Substitution analysis of a minibinder against a Sinorhizobium phage protein of the HK97 gp10 family

The binder covers a broad surface on its target, an HK97 gp10 family phage protein from Sinorhizobium. This surface comprises β-strand edges, the largely hydrophobic faces of neighbouring helices, and loops bearing aromatic and charged side chains. All structures and binding outcomes described here are computational predictions, and none comes from an assay.

Target sequence: MLKIKVNADEIVAALERDTKYLAEKEMRGVVAEAANIIRDDAVQNAVEVGYSAKGPHRMPSGRIYDRKGQIPQGIYAFVEANKGSIVSAKIAFDAAKAGGAWYALIVEFGSRFMPPVPFFMRALSEKQADALKAAQKRLSEAVGRMLK

Starting binder sequence: HIDINIRNVYIIPLAGGGPRMIAEIQARLTDPEDDEEEDEREIRRSAEELTEEELEEGLDVLDEVVARGDASPQVIQLHRILREELERQRRRRQ

Predicted starting complex, target first:
């Protein structure tokens, strides 16, 4: 005679996994929305910078850089793989994707001879509050959906 | 309660790719206490993968940025780490 045993611990674990998975999925969307608000502003700031090079720039070391205005192409956001219950998104600027090597830091932070045009850091100061507010609103809406 | 915070901003040197500026947003129940140490450890690990030429190139740029006299903490941090790594690589050749 075959016995079928209902394992309450396995059922509880499955429900907890399903609830955790859904919450983690919603949290990924929440951080993604916040990151995209900041990323979009960084891209807009970078577009407004434009291409300002007057041709190749010679550094005091003798190295030569081409100061091209491809900065918007290097700006992106992504959601990382979760670390337990921590869900993270990053907004990044990669000089390689922008077509400019280290010179992009002079654009952002300036030098003795160039004022900064902080396309990346300005987006944080301009949109941090809006991004967090939008993320909190989206989280509240997600919780409401899960409870119905 | 779930807290949503904008975390550290930092600059990481990518082998073959130049700098990457990063801002991080986290959703979590508690704050990690040692985020700045973890960021610095990540930067050092990446710096160890750079060639001497890449370190010199990055330092040429960072020297110009630091020469303003008002460089941000992120730039100062990266400049120090790359200089230390270049010195470390040069010592190993002896």
């Amino acid at each position: 005679m075959l016995k079928i045993k209902v394992n309450a611990d396995e059922i509880v674990a499955a429900l907890e996994r399903d609830t955790k998975y859904l919450a983690e999925k919603e949290m990924r969307g929440v951080v993604a929305e916040a990151a995209n608000i900041i990323r979009d502003d960084a891209v807009q700031n970078a577009v407004e910078v434009g291409y300002s090079a007057k041709g190749p720039h010679r550094m005091p070391s003798g190295r030569i850089y081409d100061r091209k205005g491809q900065i918007p192409q290097g700006i992106y956001a992504f959601v990382e793989a979760n670390k337990g219950s921590i869900v993270s998104a990053k907004i990044a600027f990669d000089a390689a994707k922008a077509g400019g090597a280290w010179y992009a830091l002079i654009v952002e932070f300036g030098s003795r001879f160039m004022p900064p045009v902080p396309f990346f850091m300005r987006a944080l100061s301009e949109k941090q509050a809006d991004a967090l507010k939008a993320a909190q609103k989206r989280l509240s809406e997600a919780v409401g959906r899960m409870l119905k | 309660h779930i807290d949503i915070n904008i975390r550290n901003v930092y600059i990481i040197p990518l082998a073959g790719g130049g700098p990457r500026m990063i801002a991080e947003i986290q959703a979590r129940l508690t704050d990690p206490e040692d985020d700045e140490e973890e960021d610095e450890r990540e930067i050092r690990r990446s710096a160890e993968e750079l060639t001497e030429e890449e370190l010199e190139e990055g330092l040429d740029v960072l020297d110009e940025v630091v020469a303003r006299g008002d460089a941000s903490p992120q730039v100062i941090q990266l400049h120090r780490i790359l200089r230390e790594e270049l010195e470390r690589q040069r010592r190993r050749r002896q």

The third strand of the 94-residue binder pairs with the target backbone from Val87 to Ala96, while its first strand lies against target Gln128, Leu132, Ala135 and Leu139. Its second and third helices cover target Trp102, Ile106 and Phe109, and the second also reaches target Ser61 and Arg63. All substitutions are in the binder. Each variant is made from and compared with the current lead, initially the starting design.

(1) The Ile2Glu, Ala23Lys, Ala67Asp variant is predicted to bind the target worse. It yields no reliable model of the complex. In the current lead, binder Ile2 touches target Met27 and Leu139, binder Ala23 faces target Phe120 and Leu124, and binder Ala67 meets target Arg112. Placing charges at the first two, hydrophobic sites is plausibly costly, although the individual effects are not separated.

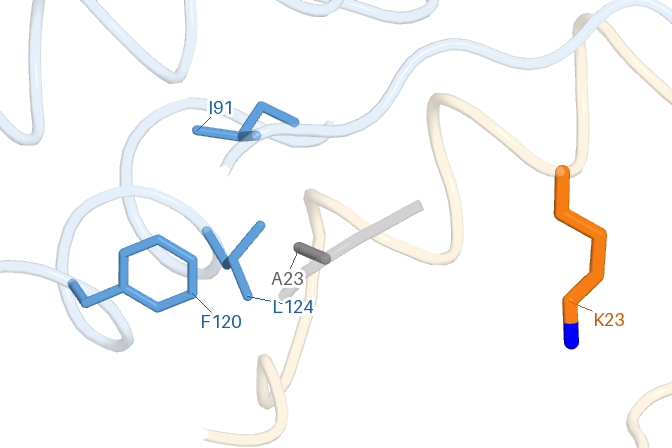
Ala23Lys, overlaid on the current lead's pose, beside target Ile91, Phe120 and Leu124, with the old side chain gray, the new one orange and target residues blue. Dashes in these pictures mark polar contacts in a single prediction; the description keeps to bonds found in a majority of the models.

(2) If Asp31Glu is made, the binder is expected to bind about equally well. The aspartate, in a binder loop, has no persistent partner, whereas the longer glutamate forms salt bridges with target Lys3 and Lys5. Competition from water may leave these pairs with little net value, and the substitution is not retained.

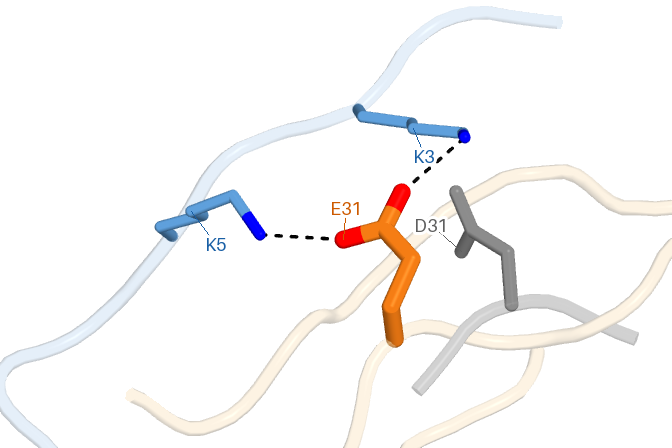
Asp31Glu with target Lys3 and Lys5.

(3) Predicted affinity for the Ile22Tyr, Val65Tyr, Ser72Met variant falls sharply. Before substitution, binder Ile22 rests against target Lys90, binder Val65 against target Ile106 and Phe109, and binder Ser72 against the same phenylalanine. The larger side chains may crowd this patch, but the variant cannot be placed on the target with enough certainty to tell.

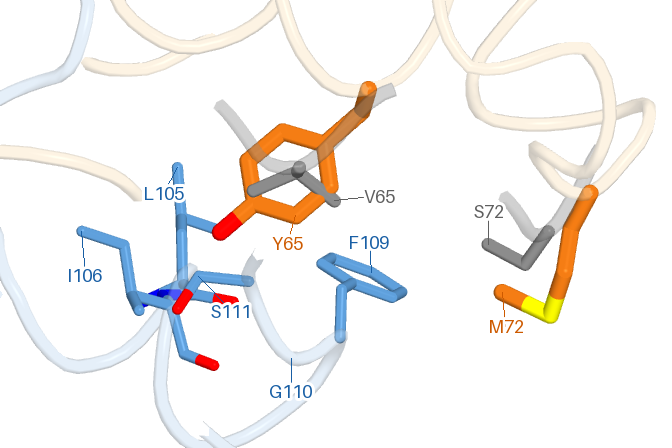
Val65Tyr and Ser72Met near target Leu105, Ile106 and Phe109.

(4) The Arg20Ala, Gln26Leu, Arg68Val variant is computed to bind far worse, and its bound arrangement is uncertain. In the current lead, binder Arg20 forms a salt bridge with target Asp94 and a hydrogen bond with target Tyr76. Binder Gln26 hydrogen-bonds to target Ser88, and binder Arg68 to the backbone of target Ser111 and Met114. Nonpolar side chains cannot make such bonds, which probably contributes to the combined loss.

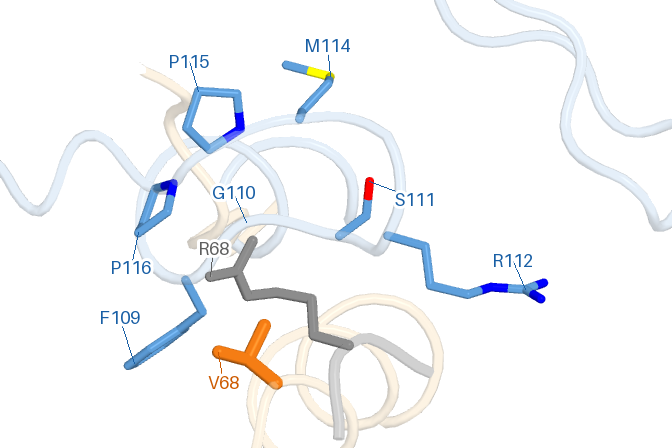
Arg68Val, overlaid on the current lead's pose, beside target Gly110, Ser111, Met114 and Pro116.

(5) If Asp60Phe is made, the binder is predicted to bind far worse. From the binder's second helix, the aspartate hydrogen-bonds to target Ser61 and pairs with target Arg63. No dependable pose emerges for the variant. Phenylalanine adds bulk while removing both charge and hydrogen bonding, so it appears poorly suited to this polar site.

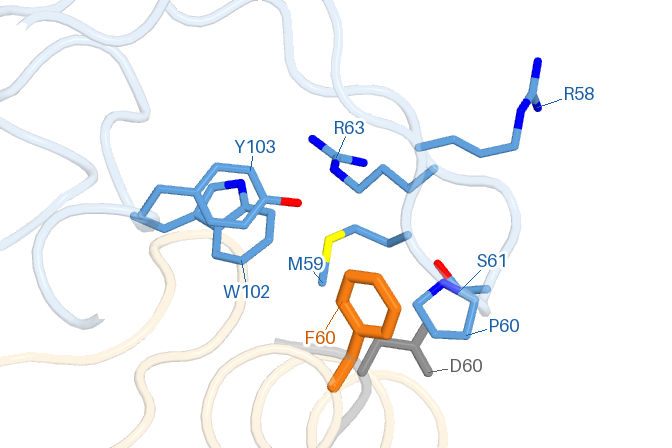
Asp60Phe near target Pro60, Ser61 and Arg63.

(6) Predicted affinity for the Ala23Ile, Ser72Pro variant goes up. On the binder's third strand, Ile23 keeps the backbone hydrogen bond to target Ile91 and the contacts with target Phe120 and Leu124, and now also packs against Ile91. Binder Pro72, like the serine, touches target Phe109. Fuller packing of the hydrophobic pocket and a stiffer loop may both help. This variant becomes the current lead.

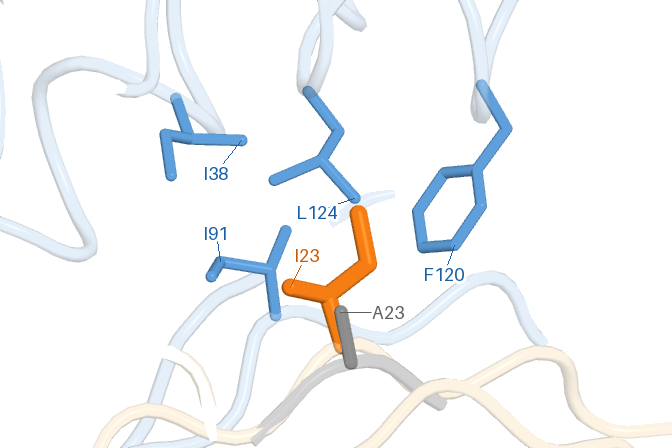
Ala23Ile among target Ile38, Ile91, Phe120 and Leu124.

(7) The Ile6Gln, Ile22Asp, Arg28Asn variant is modelled to bind about as well. Binder Asp22 gains a salt bridge with target Lys90, but binder Gln6 loses contact with target Gln128, and binder Asn28 only grazes target Ile86, where the arginine packs. Binder Arg20 also loses its bonds to target Tyr76 and Asp94. Gains and losses may cancel, and the current lead stands.

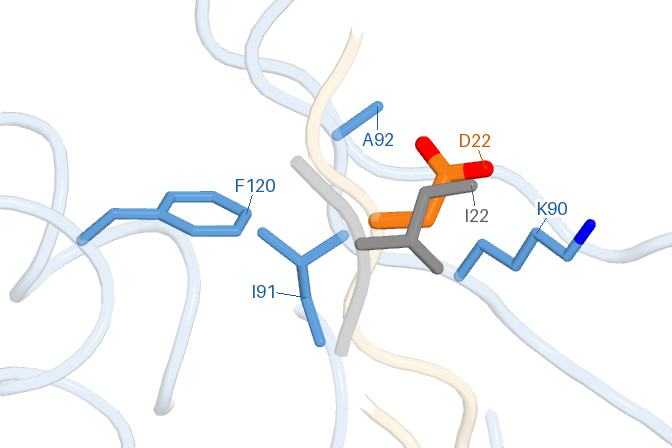
Ile22Asp with target Lys90, Ile91 and Ala92.

(8) If Asp3Tyr is made, the binder is expected to bind far better. The aspartate on its first strand makes no lasting contact, whereas tyrosine lies against target Lys5. Binder His1 also meets that lysine, and binder Ile2 gains a backbone hydrogen bond to target Val6. Tyrosine favors β structure and can pack along a lysine's aliphatic stem, so it probably secures the strand pairing. The substitution is carried forward.

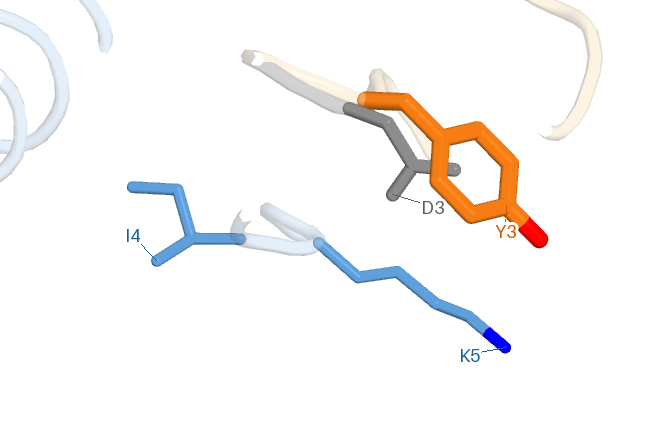
Asp3Tyr beside target Ile4 and Lys5.

(9) Predicted affinity for the Leu82Lys variant drops steeply. Leucine in the binder's third helix contacts target Trp102, and lysine does not maintain that contact. Binder Val9 also parts from target Phe120 and Met121. A charged residue here likely disturbs the hydrophobic packing around the tryptophan.

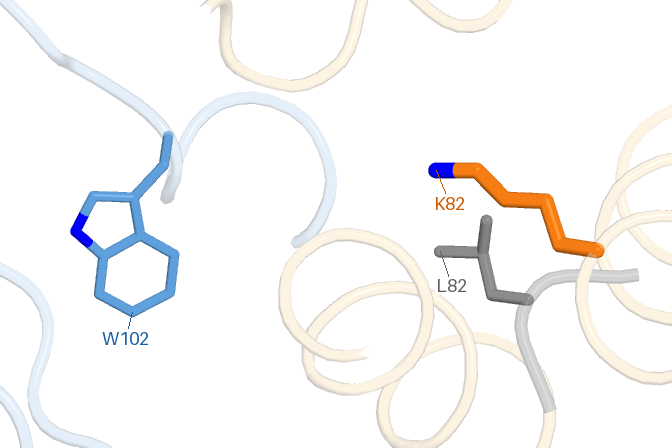
Leu82Lys with target Trp102.

(10) The Glu33Asp variant is predicted to bind about as well. The glutamate, in a binder loop, only brushes target Met1, and the shorter aspartate has no regular partner. A salt bridge between binder Glu56 and target Arg63 also disappears without evident cost. Position 33 seems peripheral, and the substitution is not kept.

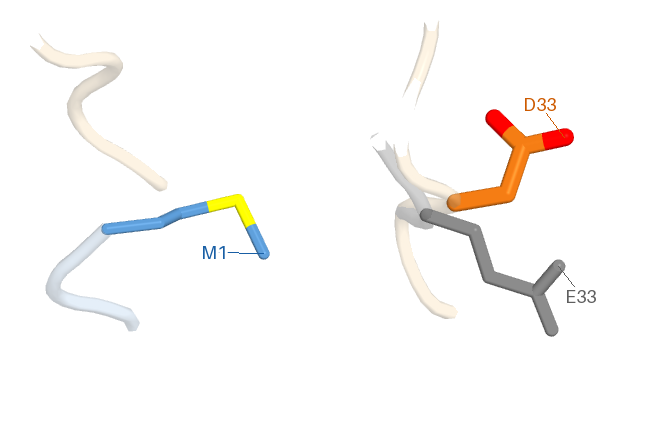
Glu33Asp with target Met1.

(11) If Glu64Tyr is made, computed binding is essentially unchanged. On the binder's second helix, glutamate touches target Met59 and Pro60. Tyrosine keeps these contacts and extends to target Ile106, Ser111 and Phe113. The contacts do not explain why this wider footprint brings no benefit, and the current lead keeps glutamate.

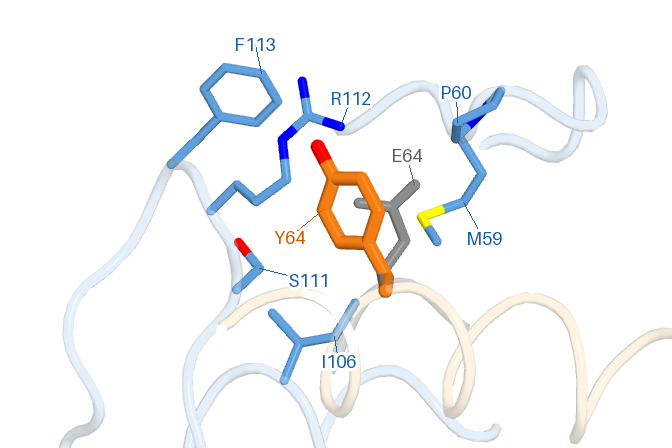
Glu64Tyr among target Met59, Pro60, Ile106, Ser111 and Phe113.

(12) Predicted affinity for the Ile2Trp, Leu29His, Leu82Trp variant goes down greatly. Binder Trp2 touches target Val12 and Met27 but lacks isoleucine's backbone bond to target Val6 and its packing with target Ala8, Ile11 and Leu139. Binder His29 gives up leucine's contacts with target Val12 and Leu15, and binder Trp82 fails to hold target Trp102. The rings may fit poorly where aliphatic side chains sit, though no single substitution can be blamed.

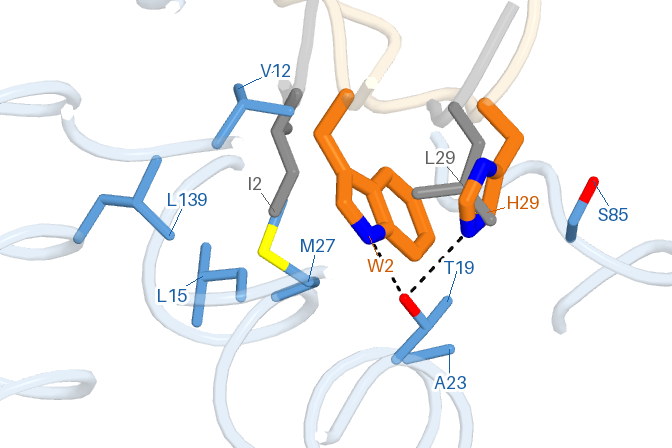
Ile2Trp and Leu29His near target Val12, Leu15, Met27, Ser85 and Leu139.

(13) The Gly58Val variant is modelled to bind worse. Glycine in the binder's second helix scarcely reaches target Trp102, whereas valine packs against it. However, binder Pro13 loses that tryptophan, and binder Pro19 loses its backbone bond and packing with target Ala95. The added bulk may displace neighbouring parts of the interface.

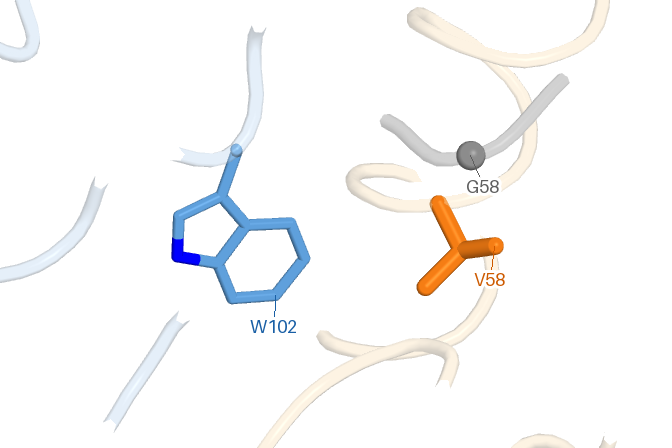
Gly58Val with target Trp102.

(14) If Ile23Trp and Glu24Gln are made, the binder is predicted to bind far worse. Binder Trp23 retains target Phe120 but loses target Leu124 and Ile91, including the backbone hydrogen bond. Binder Gln24 removes a like-charge approach to target Glu80 but no longer bonds to target Ser88. Tryptophan is plausibly too large for the pocket, although the glutamine may share responsibility.

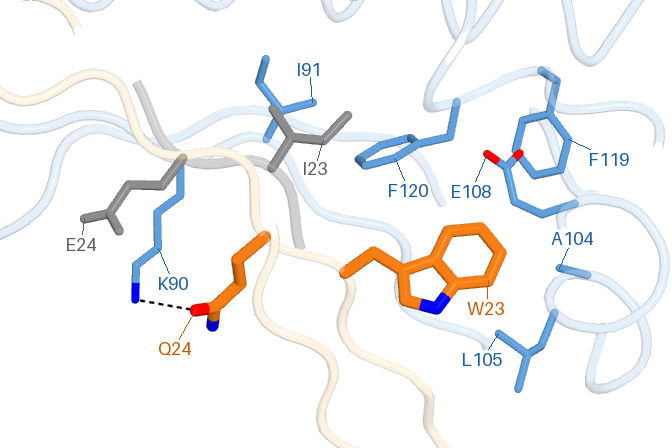
Ile23Trp and Glu24Gln, with the current lead overlaid on the variant's pose, near target Lys90, Ile91 and Phe120.

(15) Predicted affinity for the Pro19Ile, Arg20Asn, Ala27Ile variant goes down. Along the binder's third strand, Ile19 gains target Phe93, and binder Ile27 gains target Met27, Val30 and Val31. Binder Asn20, however, lacks arginine's salt bridge to target Asp94 and hydrogen bond to target Tyr76, and binder Gly17 loses its backbone bond to target Ala96. The polar losses may outweigh the added packing.

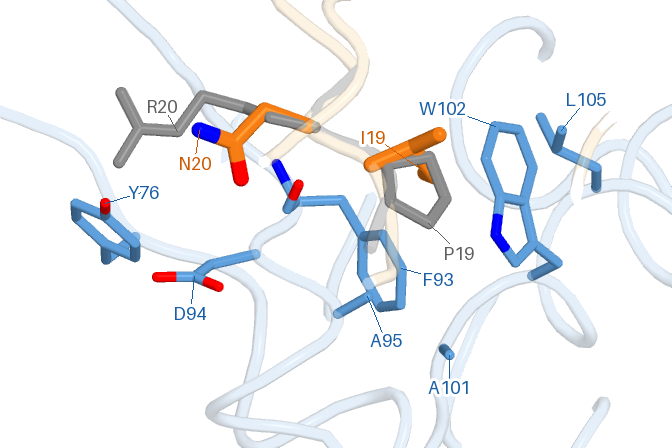
Pro19Ile and Arg20Asn near target Tyr76, Phe93, Asp94 and Trp102.

(16) The Asn5Arg, Ile23Ala variant is expected to bind worse. On the binder's first strand, Arg5 touches target Met1 and Lys3, just as asparagine does. Binder Ala23 keeps its backbone bond to target Ile91 but no longer packs against that residue. An underfilled pocket is a reasonable explanation, consistent with variant 6, although neither variant isolates position 23.

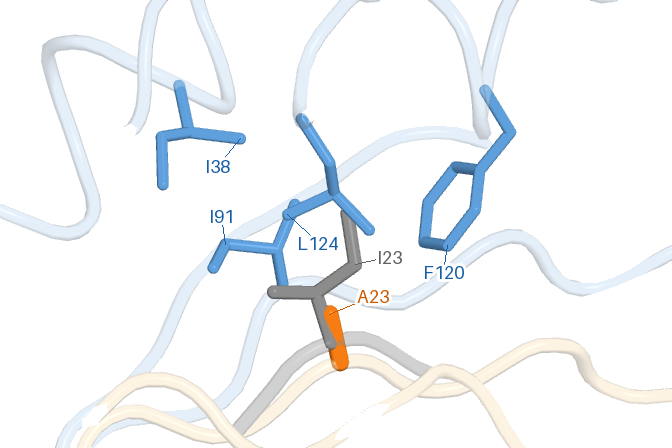
Ile23Ala among target Ile38, Ile91, Phe120 and Leu124.

(17) If Val9Pro, Pro19Glu and Leu29Ala are made, the binder is predicted to bind better. Binder Glu19 preserves proline's contacts with target Ala95, Trp102 and Leu105 and adds a hydrogen bond to the Trp102 backbone. In the binder's loops, Pro9 keeps target Met121 and exchanges target Phe120 for Leu124, while binder Ala29 retains only a glancing contact with target Val12. The new bond and a more rigid loop may outweigh the lost packing. All three substitutions are retained.

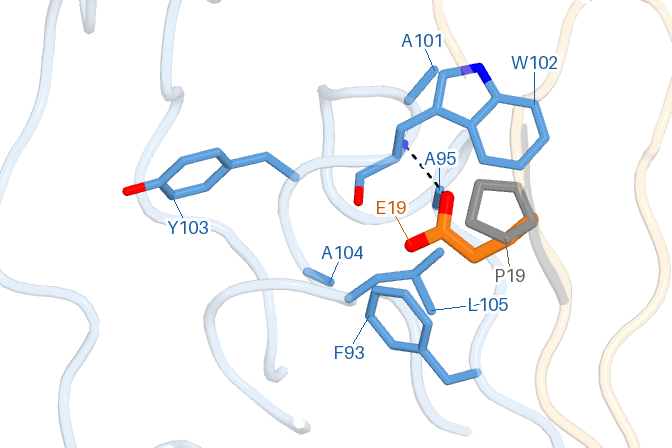
Pro19Glu near target Ala95, Trp102 and Leu105.

Variant 17 is the best design overall and is predicted to bind far better than the starting design, with a confidently modelled interface. It carries Asp3Tyr, Val9Pro, Pro19Glu, Ala23Ile, Leu29Ala and Ser72Pro.

Final binder sequence: HIYINIRNPYIIPLAGGGERMIIEIQARATDPEDDEEEDEREIRRSAEELTEEELEEGLDVLDEVVARGDAPPQVIQLHRILREELERQRRRRQ

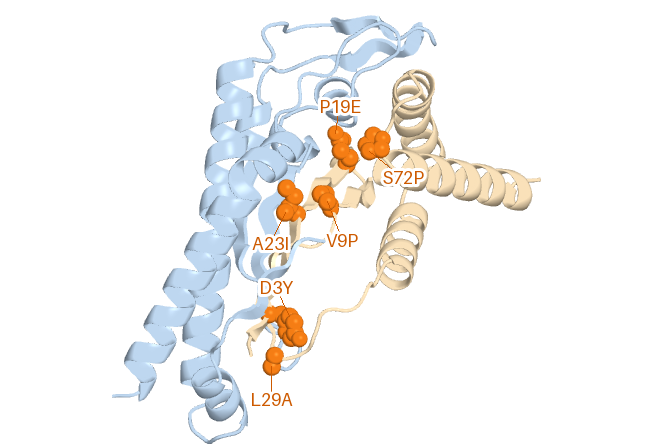
The final complex, with the target pale blue, the binder pale orange and side chains that differ from the start shown as orange spheres.

The predictions favor a binder that pairs with two target strands. Along target Leu2 to Val6, they favor tyrosine at binder position 3, against target Lys5, flanked in the best design by isoleucines. Along target Val87 to Ala96, they favor a medium-sized hydrophobic residue at binder position 23, between the nonpolar contacts of binder Met21 and Ile25. Variants placing alanine, lysine or tryptophan there rank lower, though each carries other substitutions. The preferred strand also has binder Glu19 bonding to the target backbone and binder Arg20 pairing with target Asp94.

On the binder's helices, the predictions favor aspartate at position 60 for target Ser61 and Arg63, and leucine at 82 and glycine at 58 around target Trp102. Support for a compact hydrophobic residue at binder position 65 and arginine at 68 comes only from combined substitutions. Extra contacts at binder positions 31 and 64 bring no clear predicted gain. The predictions argue against charges at the hydrophobic sites of binder positions 2, 23 and 82, and against added bulk that costs backbone hydrogen bonds between the paired strands.